Interviewer: The target is single-stranded DNA-binding protein from Sphingomonadaceae: MPQNIAEFRIIGRVGKVTKREKVSYVSIAANYNRRDGDEWKQETLWNNVICFSNLTGLLEAAGKGDLVHVTGRVRESQHNEGNEPTYRTELIADTFSVLAKGNGAEA

The starting minibinder is: QSLEEIYARQAVIALKDIVILAKEYGPKDEDIQQTAYEILKDYPGEKFIKGVKKAFSEELVNVLIEILEEAKNNPKMKPLAEKILKLLKQ

Predicted starting complex, target first:
Amino acid sequence: MPQNIAEFRIIGRVGKVTKREKVSYVSIAANYNRRDGDEWKQETLWNNVICFSNLTGLLEAAGKGDLVHVTGRVRESQHNEGNEPTYRTELIADTFSVLAKGNGAEA
Amino acid sequence: QSLEEIYARQAVIALKDIVILAKEYGPKDEDIQQTAYEILKDYPGEKFIKGVKKAFSEELVNVLIEILEEAKNNPKMKPLAEKILKLLKQ
């Protein structure tokens, strides 16, 4: 039996891919319904996902607008910028799958 | 395997994940409908649906049918939902 769980799941469309030497950052847009008075309204929510080198090959197949299925773990990491630490919640991909190629036009 | 076959297989897995969530949240949940619609929009054909029927249990196929029956209430989703329902019920 696992001790604890801190996970995320996203099915959405790729926006920006930022590649670095050992890590890549992928923004993903997911559509989301929320209540607004008596109506349900669609909202697009953006999340940045961190992909380490074990996913680099899969990420090279991914492009802007692609429909993807991403799962992973949630953590908070400390970053030392200037004189004080800053803390950011991070979504770290464990799996990354392209479901369909986009049309190349929209993010 | 071609890239297209790999993508389609991954799409079947992602659709299955959404259908399993629908057992918890119900087929009327509009986020579940929207997500299923987004996958099926790229895979509206008979070949993909045959793969879904092969990969899903009868229970999960029935849940997918329920999601799509509810999706017909949205005019944007209705044409695709009707097409896929015909293929699922063959």

Designer: The structures are all modeled, so every effect on binding is a prediction rather than a measurement.

Interviewer: What does E38W/K41Y do in the binder's second helix?

Designer: Computed binding goes down sharply. In the parent sequence, Glu38 forms a salt bridge with target Arg13 and a hydrogen bond with target Asn31, while Lys41 sits near that arginine's like charge. With both made aromatic, the binder cannot be placed reliably. Losing the acid may outweigh any relief from repulsion, but the mutations' effects cannot be separated.

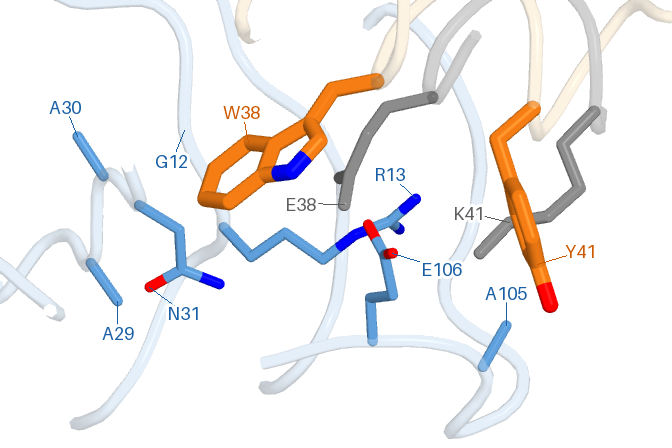
E38W/K41Y near target Arg13 and Asn31, with old side chains gray, new ones orange and target residues blue. Here and below, any dashes link polar atoms that lie close in one sampled model; a bond that most other predictions lack is treated as absent in the text.

Interviewer: What about E30F, earlier in that helix?

Designer: It ranks about the same, so the parent sequence stays. Glu30 lies against target Asn33 and Trp40, whereas phenylalanine keeps only Trp40. Elsewhere, binder Tyr43 gains contact with target Ala100, while binder Asp17 loses its packing against target Arg9 and His69 and its hydrogen bond to His69. These changes may offset each other.

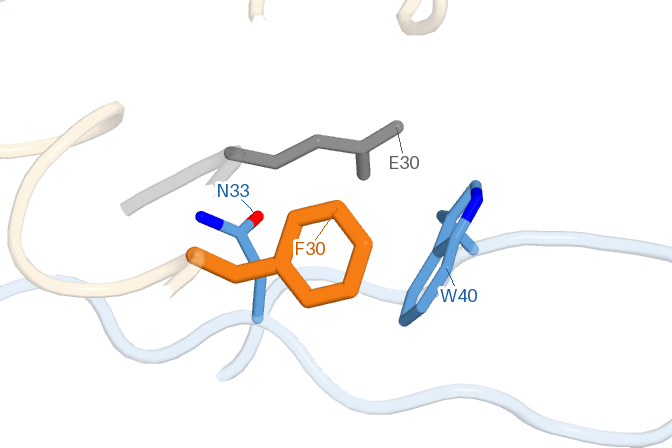
E30F beside target Asn33 and Trp40.

Interviewer: How does D42H fare?

Designer: This candidate is expected to be a stronger binder and becomes the parent sequence. Asp42, in the second helix, makes a salt bridge with target Arg13 and rests against target Ala100. Histidine keeps the Ala100 contact and gives up the bridge. Its mostly neutral ring may fit this spot better, though the contacts alone do not explain the gain.

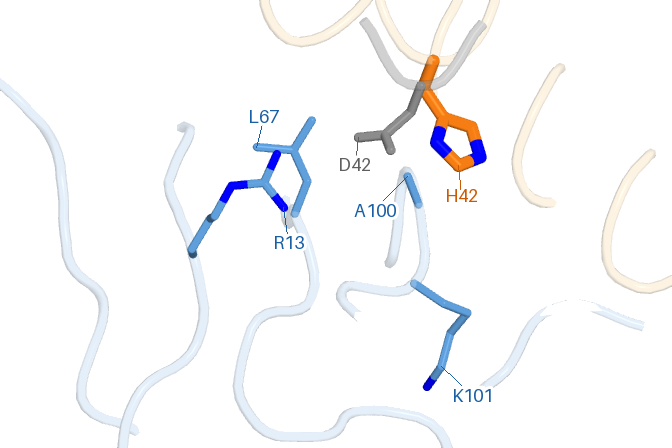
D42H with target Arg13, Leu67, Ala100 and Lys101.

Interviewer: And A14I, in the binder's first helix?

Designer: It ranks far lower. Ala14 nestles against target His69 and Leu99, and with isoleucine no dependable bound arrangement emerges. I infer that a space suited to a methyl group cannot take a larger, branched side chain, even a hydrophobic one.

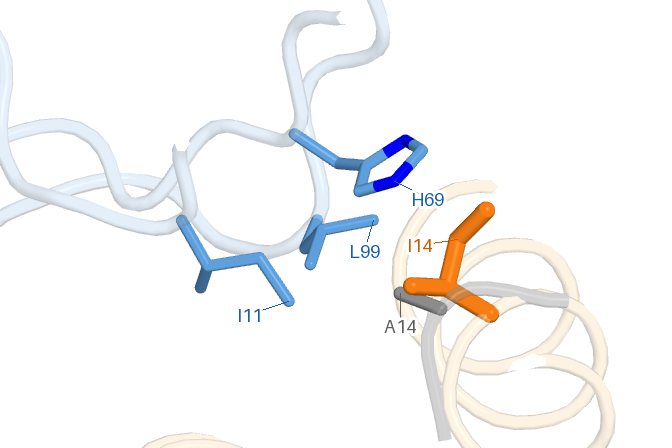
A14I among target Ile11, His69 and Leu99.

Interviewer: What happens with A11G, a helical turn earlier?

Designer: Computed binding goes down steeply. Ala11 only grazes target Leu99, yet with glycine the binder's position becomes uncertain. So slight a contact hardly accounts for that. Glycine makes the backbone more flexible, so the cost may lie in a less stable first helix.

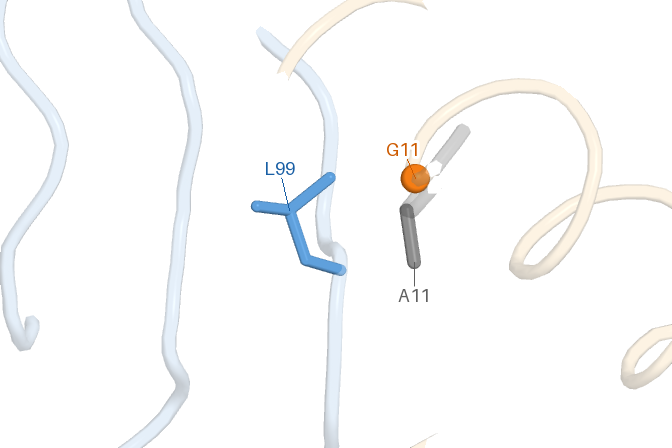
A11G next to target Leu99.

Interviewer: How does A14L compare with the parent sequence?

Designer: It is expected to be a much weaker binder. Alanine's fit against target His69 and Leu99 gives way to a complex too uncertain to interpret. Leucine branches farther from the backbone than isoleucine and suits helices well, so bulk is the likelier shared problem.

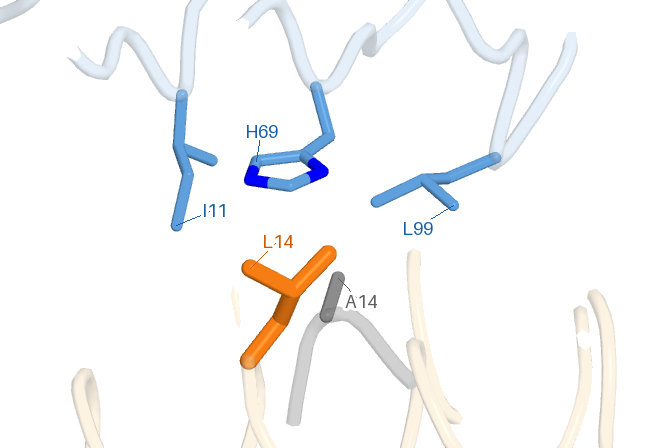
A14L with target Ile11, His69 and Leu99.

Interviewer: What does I39M do in the second helix?

Designer: The candidate ranks much lower. Ile39 leans against target Leu99, while the methionine version has no trustworthy placement. Both residues are hydrophobic, but methionine is longer and more flexible. Isoleucine's compact shape may support the interface or the binder's own fold.

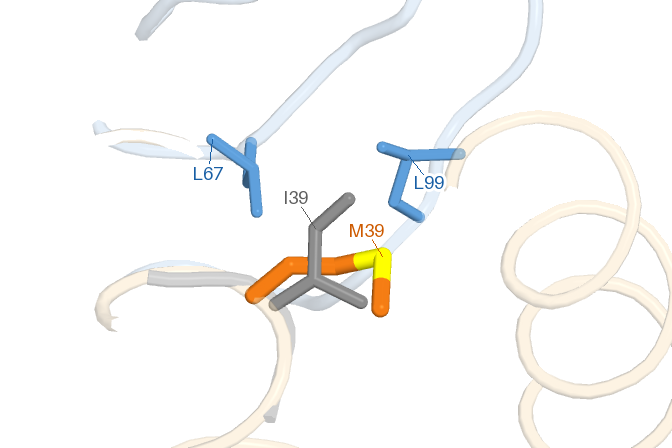
I39M overlaid on the parent sequence's pose, near target Leu67 and Leu99.

Interviewer: Back in the first helix, what about D17Y?

Designer: Computed binding goes down. Asp17 forms a salt bridge with target Arg9, and both touches and hydrogen-bonds to target His69. Tyrosine lies against Arg9 and hydrogen-bonds to it, but loses the charge pairing and the His69 contacts.

The binder also shifts. Its Tyr7 leaves target Val98 and Lys101 for Ser97, and its Gln10 loses a hydrogen bond to the Val98 backbone. Binder Ile13 and the Gln10 backbone now engage target His69, apparently without making up the loss. The short acid probably helps hold this helix in register.

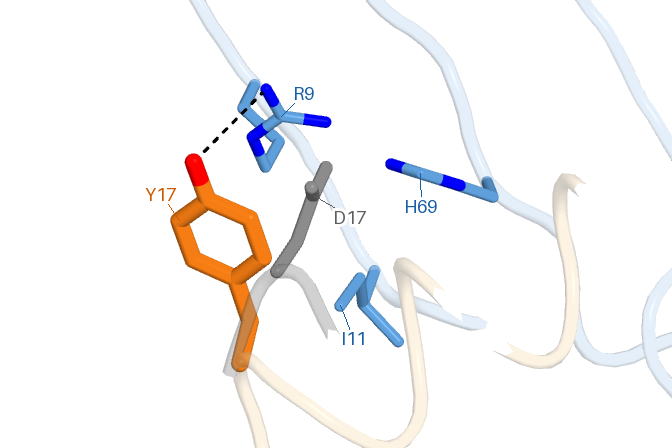
D17Y facing target Arg9, Ile11 and His69.

Interviewer: What comes of A14L/L21V?

Designer: This pair ranks far lower. In the parent sequence's first helix, Ala14 meets target His69 and Leu99, and Leu21 just brushes target Arg9. The mutated binder has no reliable docking arrangement. Since A14L alone has the same effect, this says little about valine.

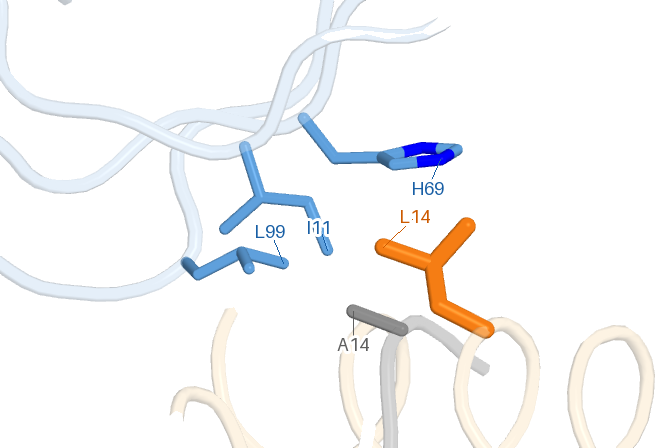
The A14L mutation amid target Ile11, His69 and Leu99.

Interviewer: And A14S?

Designer: Computed binding is essentially unchanged, and alanine stays. Serine preserves the contacts with target His69 and Leu99 and adds a hydrogen bond to His69, but binder Asp17 loses its own bond to that histidine. A small hydroxyl seems to fit, while merely exchanging one hydrogen bond for another.

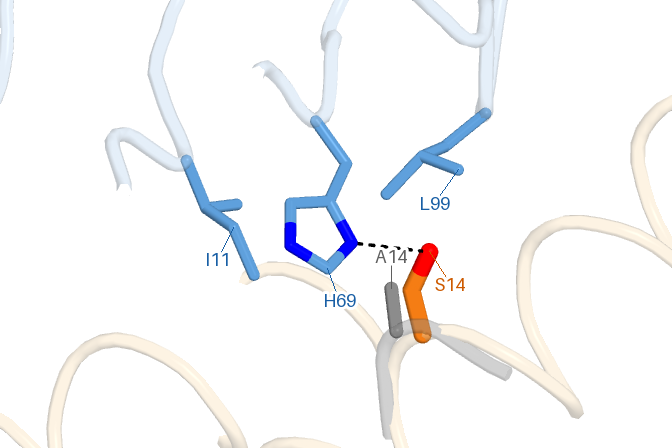
A14S alongside target Ile11, His69 and Leu99.

Interviewer: What does E30F do now that the parent sequence carries D42H?

Designer: Here it ranks higher and is carried forward. Glu30 touches target Trp40 in this background, and phenylalanine instead rests against target Asn33. An uncharged ring may cover this patch better than a carboxylate. The same mutation makes no clear difference without D42H, so context appears to matter, though the contacts do not show why.

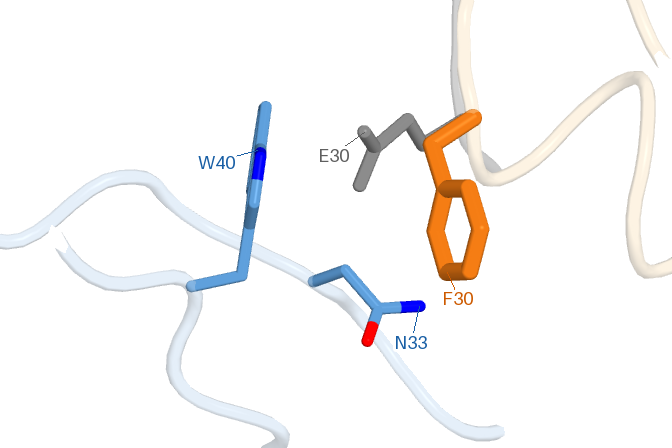
E30F near target Asn33 and Trp40.

Interviewer: How about A11F/A14W?

Designer: A far weaker binder is expected. Ala11 skims target Leu99, and Ala14 sits against that leucine and target His69. With large rings at both positions, the model finds no convincing complex. Crowding would agree with the other bulky replacements of Ala14, but neither mutation is isolated here.

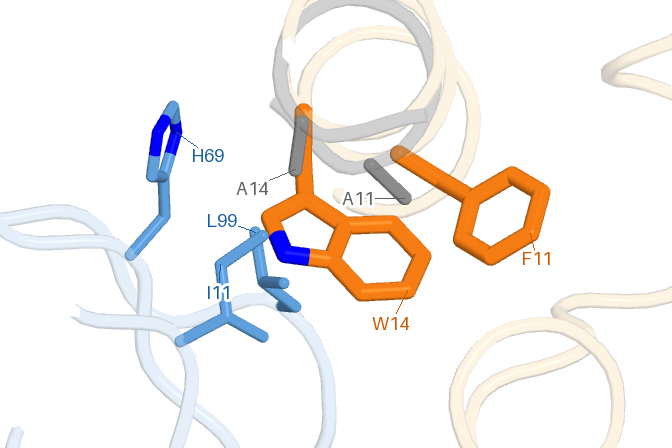
A11F/A14W overlaid on the parent sequence's pose, with target Ile11, His69 and Leu99.

Interviewer: What is the effect of Q10N in the first helix?

Designer: Computed binding goes up, and the mutation joins the parent sequence. Like glutamine, asparagine contacts target Ser97 and hydrogen-bonds to the backbone of target Val98. The unchanged contacts offer no explanation, although a shorter amide may sacrifice less freedom of movement to make the same bond.

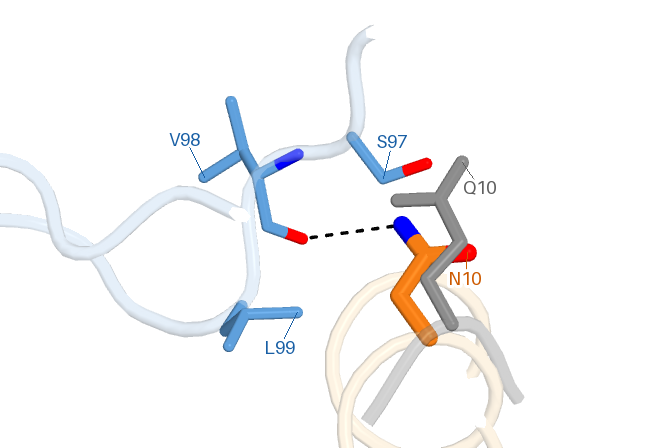
Q10N beside target Ser97, Val98 and Leu99.

Interviewer: Where does A14G land?

Designer: It ranks lower. Without alanine's methyl group, the packing against target His69 and Leu99 dwindles to faint contact with Ile11 and His69, although binder Asn10 picks up Leu99. Glycine probably leaves a gap and loosens the helix, so this position seems to need a small side chain that still fills the space.

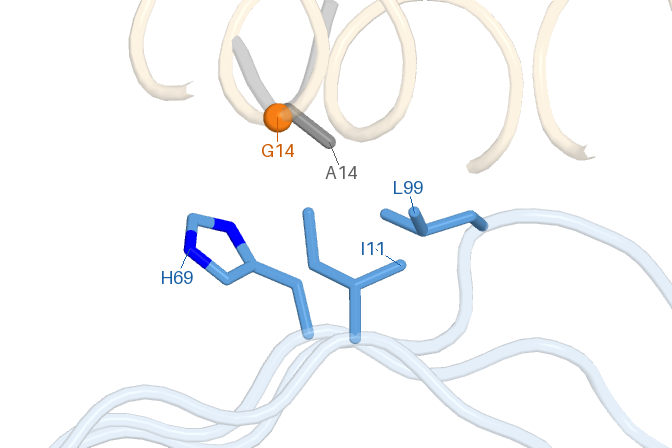
A14G near target Ile11, His69 and Leu99.

Interviewer: What about I18L/D31N, with a mutation in each of those helices?

Designer: The candidate is expected to be a stronger binder, and both mutations are kept. Ile18 touches target Ile11, whereas Leu18 has no consistent target partner. Binder Asn31 does what Asp31 does, lying against target Tyr32 and Asn33 and hydrogen-bonding to the latter's backbone and side chain. Binder Ile39 also loses contact with target Leu99.

These contacts do not explain the gain. Leucine's preference for helices or the removal of a charge could help, but neither mutation can take the credit alone.

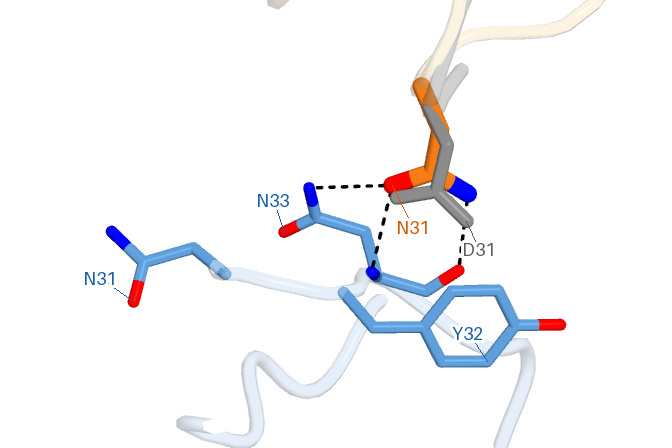
The binder's D31N mutation with target Asn31, Tyr32 and Asn33.

Interviewer: How does L21V do by itself?

Designer: Its rank is about level, so leucine remains. Both side chains rest against target Arg9, and with valine, binder Asp17 also gains packing against that arginine. This part of the first helix appears to tolerate a shorter hydrophobic residue.

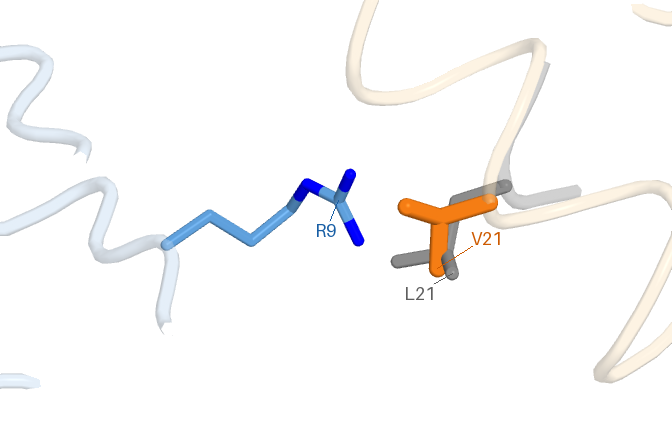
L21V next to target Arg9.

Interviewer: And F30T/E38Y?

Designer: Computed binding goes down. Phe30 now spans target Asn33 and Trp40, while threonine keeps only Trp40. Tyr38 exchanges glutamate's salt bridge with target Arg13 for a glancing contact with target Leu67. Binder Asn31 also loses its hydrogen bond to the target Asn33 side chain, and binder Lys41 is no longer close to Arg13. The lost interactions plausibly outweigh the reduced repulsion, though each mutation's share is unknown.

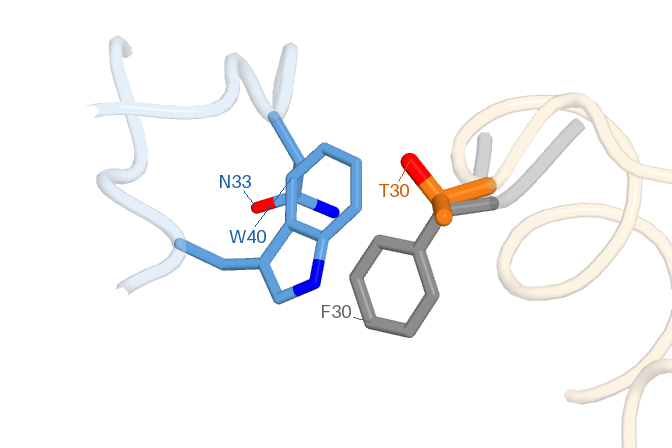
The F30T mutation beside target Asn33 and Trp40.

Interviewer: Which candidate ranks highest overall?

Designer: The one carrying Q10N/I18L/E30F/D31N/D42H, which ranks far higher than the start and has a confidently predicted interface: QSLEEIYARNAVIALKDLVILAKEYGPKDFNIQQTAYEILKHYPGEKFIKGVKKAFSEELVNVLIEILEEAKNNPKMKPLAEKILKLLKQ

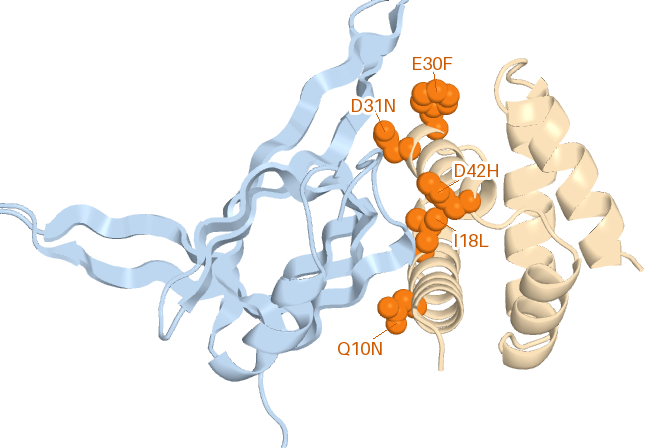
The whole final complex, with the target pale blue, the binder pale orange and side chains that differ from the start as orange spheres.

Interviewer: What does this target want from a binder?

Designer: The predictions favor a first helix that lies close against the target's strands. Binder Tyr7 covers target Val98, Leu99 and Lys101, and a short amide at position 10 bonds to the Val98 backbone. Alanine suits position 11, alanine or serine suits 14, and aspartate at 17 engages target Arg9 and His69. Either leucine or valine serves at 21.

On the second helix, they favor phenylalanine at 30 against target Asn33 and Trp40, in the company of histidine at 42, which in the final model touches target Ala100 and hydrogen-bonds to target Arg13. Binder Asn31, favored jointly with Leu18, bonds to target Asn33. Thr35 meets target Ile11, Glu38 pairs with target Arg13, and Tyr43 in the following loop bonds to the backbone of target Leu99.

The predictions argue against bulk at binder position 14, glycine at 11 or 14, tyrosine at 17 and methionine at 39. Aromatic replacements for Glu38 also look unfavorable, though that evidence comes only from paired mutations.